Reading a minibinder's interface with a DUF2267 protein

The target is an archaeal protein containing a DUF2267 domain. Its site is helical, with nonpolar valines and methionines amid polar and charged side chains. The binder has 64 residues and meets the site with two helices.

Target sequence: MVSYTEKQVAMVSAVSEVLRLRKTMGAMTPEEMMRDLTKFLRYTDKEELKVLMVAAASKALSLITKTPGLRDKEVMGMIVQEMPDMISDVEANLR

Starting binder: MSKKEEREFNKSIDTLLDELFGLLDAYKKSKSKKERKELVEKIAGVVKALLKVMKAKREAKAAS

Computed backbone of the complex, before any changes:
Amino acid sequence: MVSYTEKQVAMVSAVSEVLRLRKTMGAMTPEEMMRDLTKFLRYTDKEELKVLMVAAASKALSLITKTPGLRDKEVMGMIVQEMPDMISDVEANLR
Amino acid sequence: MSKKEEREFNKSIDTLLDELFGLLDAYKKSKSKKERKELVEKIAGVVKALLKVMKAKREAKAAS
């Protein structure tokens, strides 16, 4: 069983990686971002953590794409605010 | 909610986000299993604190 702490840390780590990629790669394509994120998903073998990391990273990418001027703290804050709902949704879908 | 109260909530959130990014950076650089375990607990603690402050801000705004 994956602890709630593990879920929280995995999600914020995934968002942090998206933000790092944005800073280092100004013209990165979605394919390139997904390829780099796939390497980061080797962080864990646990399926639920992988799903949560993808959900968090995808949300962060969506926010950045829709609103390019969002700062790192704004993106992270928005993900943290939605985190309990995202965790609950993934848990419901994997049962 | 007053402008002063809103600034205090926003300052608290900003401080916690600074702490979170600092802890995440330390976690990425850590070489020790013991240190990484300690950082995991600290990161989760900051996330919990953020959720509490964000909830308090929403409740204060709804009451005004």
């Amino acid at each position: 069983m994956v602890s709630y702490t593990e879920k929280q840390v995995a999600m914020v780590s995934a968002v942090s990686e998206v933000l790092r990629l944005r800073k280092t790669m100004g013209a990165m394509t979605p394919e390139e971002m997904m390829r780099d994120l796939t390497k980061f998903l080797r962080y864990t073998d646990k399926e639920e953590l992988k799903v949560l990391m993808v959900a968090a990273a995808s949300k962060a990418l969506s926010l950045i794409t829709k609103t390019p001027g969002l700062r790192d703290k704004e993106v992270m804050g928005m993900i943290v605010q939605e985190m309990p709902d995202m965790i609950s949704d993934v848990e419901a879908n994997l049962r | 909610m007053s402008k002063k109260e809103e600034r205090e909530f926003n300052k608290s959130i900003d401080t916690l986000l600074d702490e979170l990014f600092g802890l995440l950076d330390a976690y990425k650089k850590s070489k020790s299993k013991k240190e990484r375990k300690e950082l995991v607990e600290k990161i989760a603690g900051v996330v919990k604190a953020l959720l509490k402050v964000m909830k308090a801000k929403r409740e204060a705004k709804a009451a005004s």

Every structure and binding effect here, however plausible, is computed rather than measured. Each mutant is made from and compared with the reference, the best design so far.

In short, what is the expected effect of I43F? The binder's Ile43 rests on the target's Val9. It is expected to diminish binding. Phenylalanine adds target Val12, but binder Val47 loses target Met83, so the larger ring may disturb neighbouring packing.

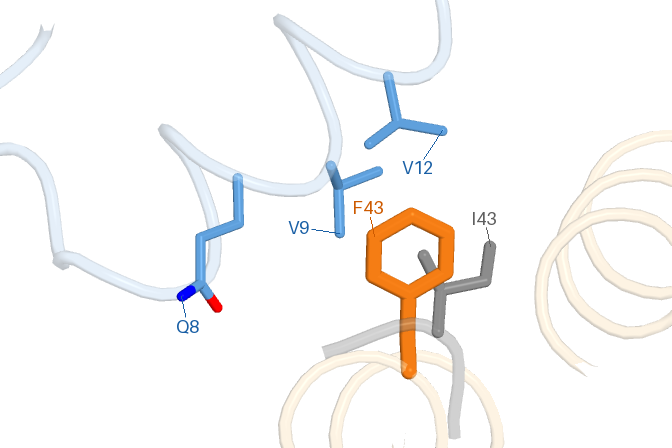
I43F beside target Gln8, Val9 and Val12, with the old side chain gray, the new one orange and target residues blue. Throughout, dashed lines are the polar contacts of just the one model drawn; some don't hold up in repeat predictions, and the text doesn't count them.

Would dropping L20K mean missing a better binder? Binder Leu20 lies against target Val12 and Met76. No, predicted binding falls sharply. The mutant finds no reliable placement, probably because this nonpolar patch cannot compensate a buried charge.

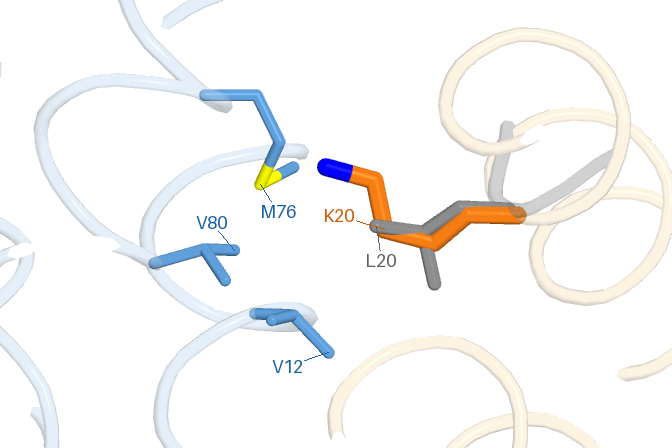
L20K laid onto the reference pose, with target Val12, Met76 and Val80.

Does the L24E, I43L, K48M mutant bind more tightly? The original residues touch target Val12, Val9 and, faintly, Gln8, respectively. No, predicted binding is weaker. Those contacts persist and Glu24 hydrogen-bonds to target Ser16, but the binder loses packing on target Met83 and Val80. A carboxylate beside valine may be costly, though no substitution is isolated.

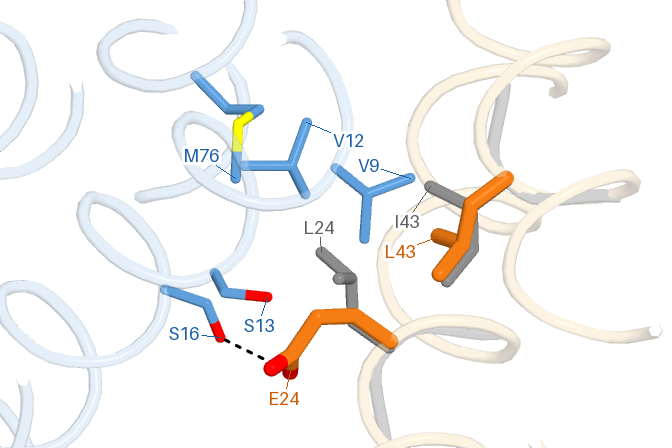
L24E and I43L with target Val9, Val12, Ser13, Ser16 and Met76.

Do L17H, E19K and V47I together weaken binding? Binder Leu17 covers target Lys73, Met76 and Gly77, Glu19 has no lasting partner, and Val47 meets target Gln8 and Met83. Yes, greatly, by prediction. No dependable pose emerges, so a poor fit of histidine at 17 is only one possibility.

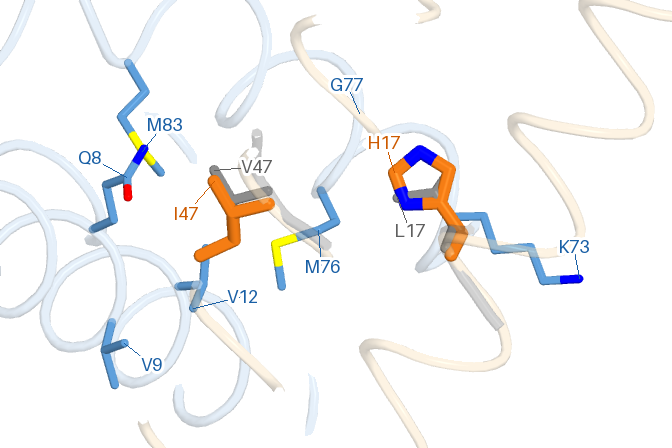
V47I and L17H with target Gln8, Val9, Val12, Lys73, Met76, Gly77 and Met83.

What should we expect from L17Q, L20M and L24A? These three binder leucines together cover target Val12, Lys73, Met76 and Gly77. Binding is expected to drop steeply. The complex cannot be modelled with confidence, plausibly because so much of the first helix's nonpolar face changes at once.

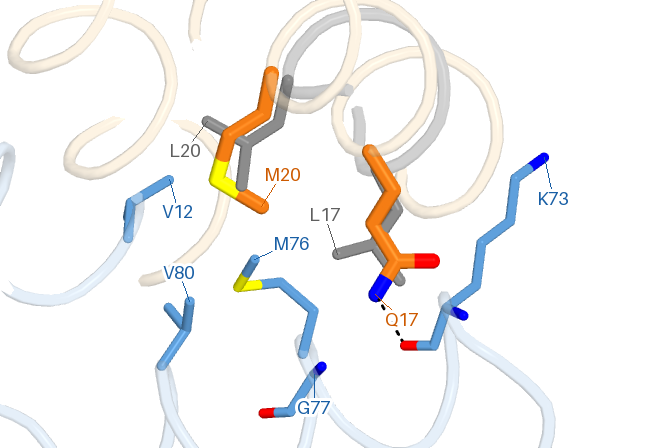
L17Q and L20M with target Val12, Lys73, Met76, Gly77 and Val80.

Would we miss a better binder by skipping Y27L? Binder Tyr27 only grazes target Ser13 and Tyr43. Yes, it is predicted to bind better, and it becomes the reference. Leucine merely brushes target Val9 and Ser13, so contacts hardly explain the gain; perhaps this edge suits a smaller side chain.

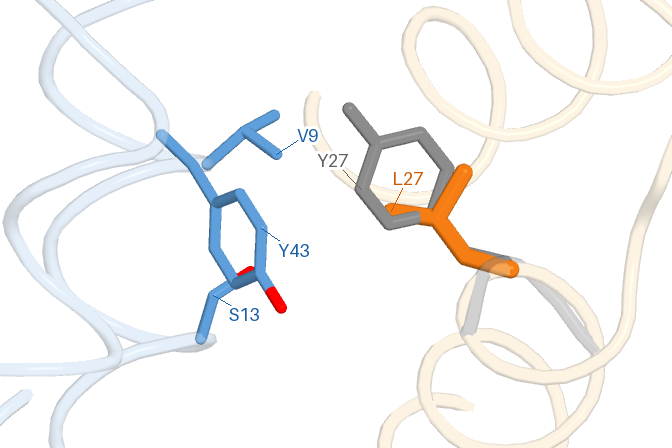
Y27L with target Val9, Ser13 and Tyr43.

Is binding tighter with F21R, A44H and R58A? Binder Phe21 nestles among target Leu19, Asp72, Lys73 and Met76, Ala44 meets target Thr5, and Arg58 skims target Gln81. No, it is predicted to be far weaker. The binder shifts, Arg21 lands near the target's like-charged Lys23, His44 moves to target Val9, and binder Asp18 loses its salt bridge to Lys73. Losing the aromatic ring is a likely contributor.

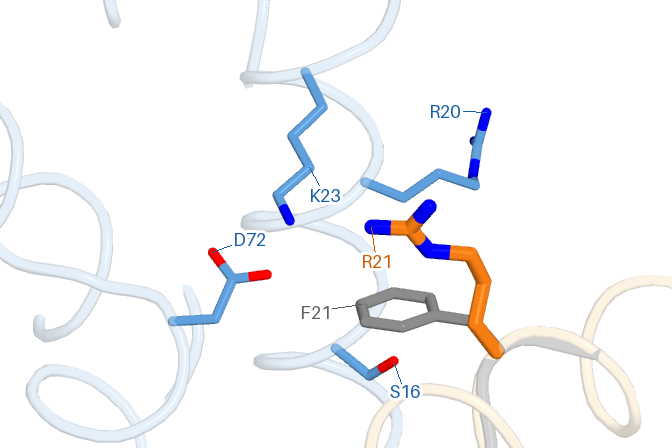
F21R with target Ser16, Arg20, Lys23 and Asp72, the old binder laid onto the new pose.

Does combining L17E, F21Y and R58Y weaken binding? Binder Leu17 and Phe21 share target Lys73 and Met76, while Arg58 hardly reaches the target. Yes, the predicted loss is large. No trustworthy pose results; adding a charge and a hydroxyl to this packed region may be responsible.

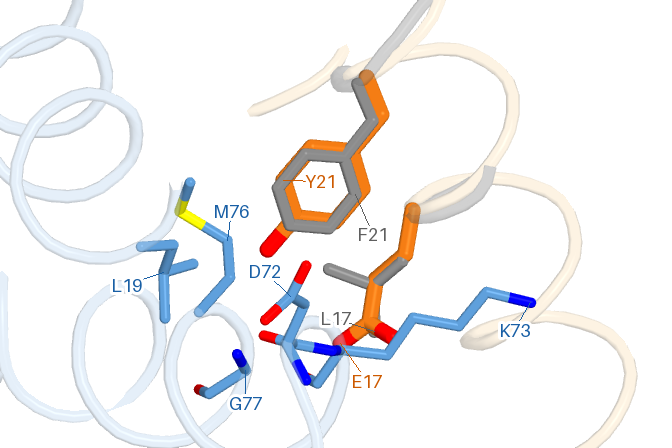
F21Y and L17E laid onto the reference pose, with target Leu19, Asp72, Lys73, Met76 and Gly77.

Briefly, what does L51F do? Binder Leu51 sits on target Val80 and Pro84. It is expected to have little effect, and the reference stays. The ring keeps Pro84 and trades Val80 for Gln81, while small gains and losses elsewhere seem to cancel.

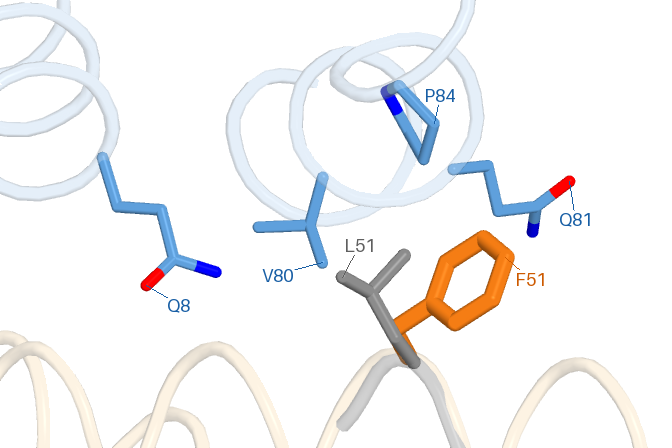
L51F with target Gln8, Val80, Gln81 and Pro84.

Would discarding the D18N, K28R, L50Q mutant cost us a better binder? Binder Asp18 pairs with target Lys73, Lys28 lies near the target's like-charged Arg20, and Leu50 touches target Val80. No, predicted binding declines severely. The salt bridge becomes a neutral hydrogen bond, Arg28 presses against Arg20, and polar Gln50 sits on Val80. Any of these could contribute.

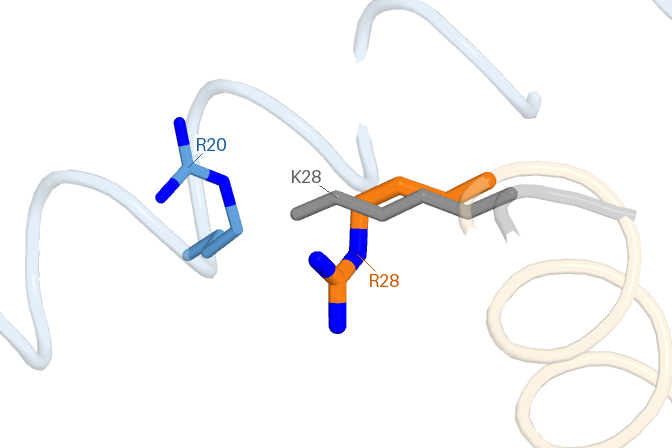
K28R with target Arg20.

Does the M54Q mutant bind more tightly? Binder Met54 lies across target Gly77, Val80 and Gln81. Yes, tighter binding is predicted, and this is the new reference. Glutamine still leans on Gln81 and hydrogen-bonds to the backbone of Gly77 and Gln81. Glycine leaves its backbone accessible, which probably rewards an amide that can donate hydrogen bonds.

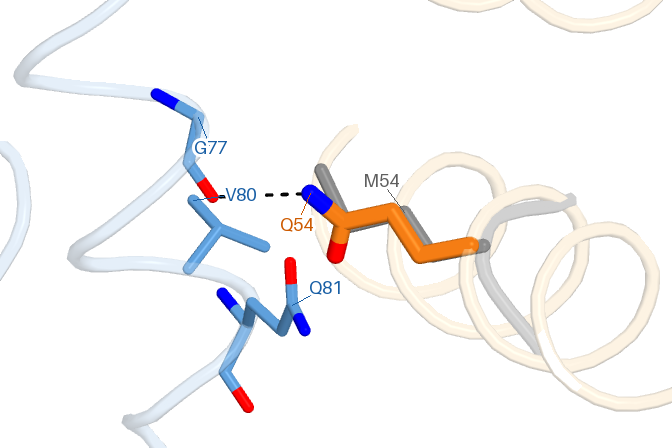
M54Q with target Gly77, Val80 and Gln81.

Does L17I weaken binding? Binder Leu17 spans target Lys73, Met76 and Gly77. Yes, it is predicted to. Isoleucine loses Gly77, and a salt bridge gained between binder Lys28 and target Glu17 does not compensate. The two side chains are isomers, so shape probably matters: isoleucine branches closer to the backbone.

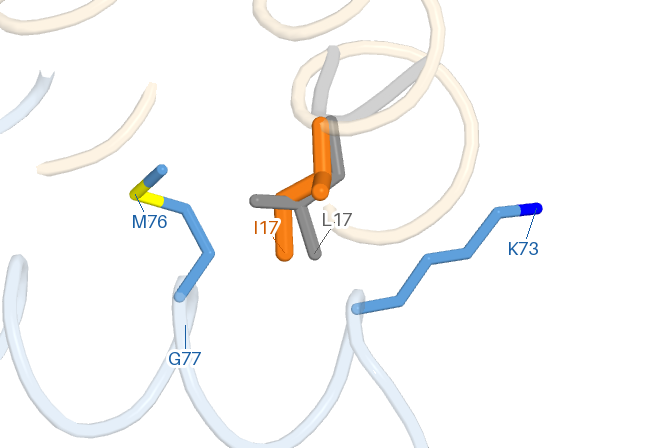
L17I with target Lys73, Met76 and Gly77.

What is the forecast for L24I, K48R and L51K? In the reference, binder Leu24 touches target Val12 and Ser13, Lys48 touches Gln8, and Leu51 touches Val80 and Pro84. Binding is expected to diminish. Ile24 trades Ser13 for Ser16, Arg48 makes only glancing contact, and binder Gln54 loses its hydrogen bond to Gln81. Lys51 keeps its packing and hydrogen-bonds to target Tyr4, but its charge may suit that nonpolar spot poorly.

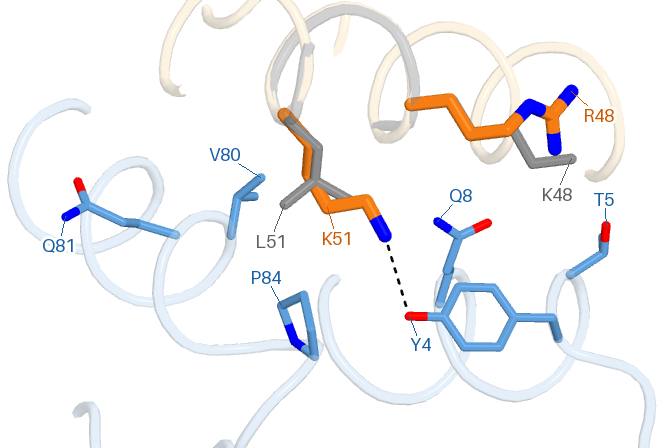
L51K and K48R with target Tyr4, Thr5, Gln8, Val80, Gln81 and Pro84.

Would leaving out L24I, L27S and V40K mean missing a better binder? Binder Leu24 rests on target Val12 and Ser13, Leu27 brushes Val9 and Ser13, and Val40 meets Val9. Yes, predicted binding improves, and all three enter the reference. Ile24 contacts Val12 and Ser16, Ser27 has no consistent partner, and Lys40 stays on Val9, presumably through its hydrocarbon stem. L24I also appears in the preceding, weaker mutant, so its companions matter, but none can be credited alone.

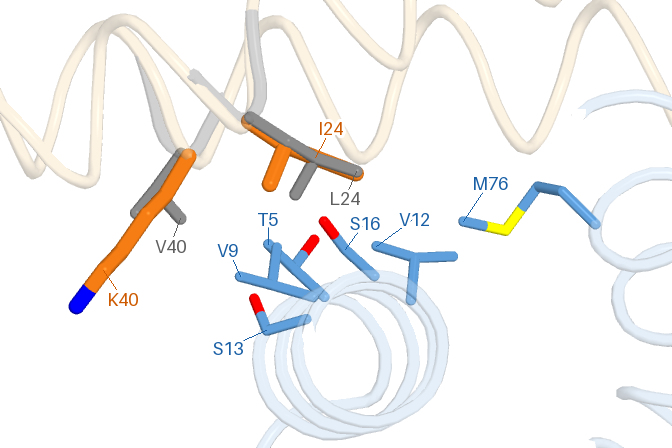
L24I and V40K with target Thr5, Val9, Val12, Ser13, Ser16 and Met76.

Do A44I, V47A and Q54E tighten binding? Binder Ala44 meets target Thr5, Val47 meets Gln8 and Met83, and Gln54 hydrogen-bonds to the target's Gly77 backbone. No, modelled binding is much weaker. The binder slips, taking Ile44 and Ala47 to target Val9 and breaking the salt bridge from Asp18 to target Lys73. Glu54, whose carboxylate cannot donate a hydrogen bond, rests on target Val80. Reshaped packing and the lost bond may both matter.

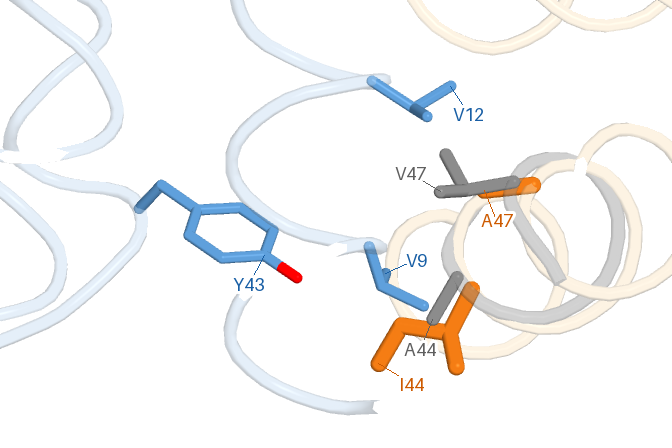
V47A and A44I with target Val9, Val12 and Tyr43, the old binder laid onto the new pose.

Does A49S weaken binding? Binder Ala49 has no regular contact with the target. No, predicted binding looks unaffected, and the reference is retained. Serine finds no partner either, which likely explains the indifference.

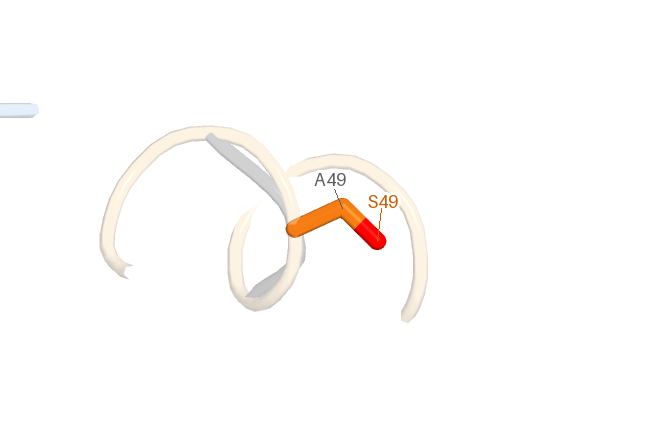
A49S, with no target residue near enough to draw.

What is the expected effect of L17F, L20M and F21I? All three original residues converge on target Met76. Binding is expected to suffer badly. Phe17 swaps target Gly77 for Asp72, Met20 keeps its partners, Ile21 scarcely reaches the target, and binder Asp18 loses its salt bridge. All remain hydrophobic, suggesting that this cluster needs particular shapes.

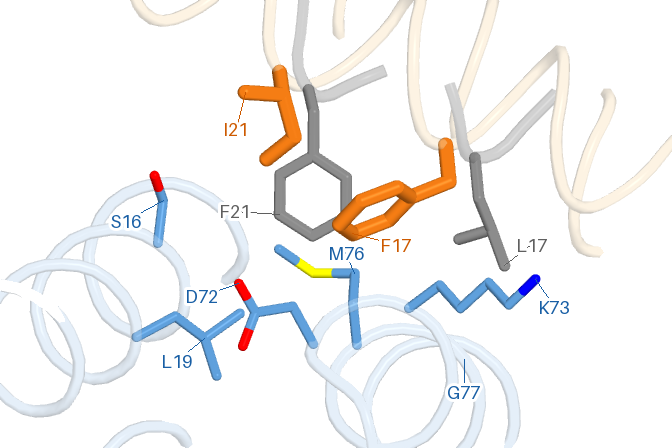
L17F and F21I with target Ser16, Leu19, Asp72, Lys73, Met76 and Gly77.

Would setting aside A44R mean missing a better binder? Binder Ala44 sits against target Thr5. No, predicted binding falls a long way. Arginine keeps that contact and even adds a hydrogen bond, so the contacts do not explain the loss. Space may be limited, since histidine and isoleucine here also appear in much weaker mutants.

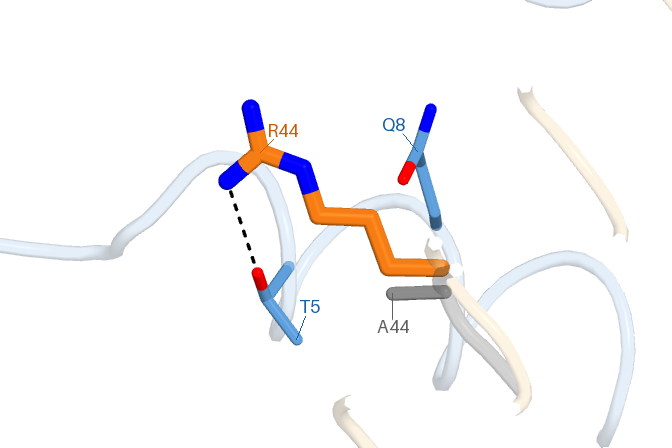
A44R with target Thr5 and Gln8.

The best design overall carries L24I, Y27S, V40K and M54Q. It has a confidently modelled interface and is predicted to bind far better than the starting binder.

Final binder: MSKKEEREFNKSIDTLLDELFGLIDASKKSKSKKERKELKEKIAGVVKALLKVQKAKREAKAAS

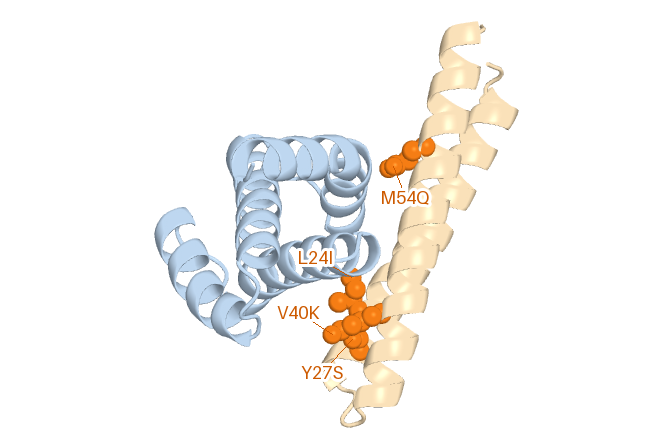
The final complex, with the target pale blue, the binder pale orange and side chains that differ from the start as orange spheres.

So what does this target want? On the binder's first helix, the predictions favor Leu17, Leu20 and Phe21 fitted around target Met76, leucine or isoleucine at 24 over target Val12, and Asp14 and Asp18 paired with target Lys73. At the edge, position 27 does better with something smaller than tyrosine.

On the second helix, they favor Ile43 on target Val9, a small Ala44 against Thr5, Val47 by Met83, nonpolar residues at 50 and 51 over Val80 and Pro84, and glutamine at 54 to hydrogen-bond with the Gly77 backbone. Position 40 accepts lysine, and 49 accepts serine. The predictions argue against charge at binder position 20, reshaping the cluster around Met76, and bulk at 43 or 44, and an extra hydrogen bond alone is no assurance of a better design.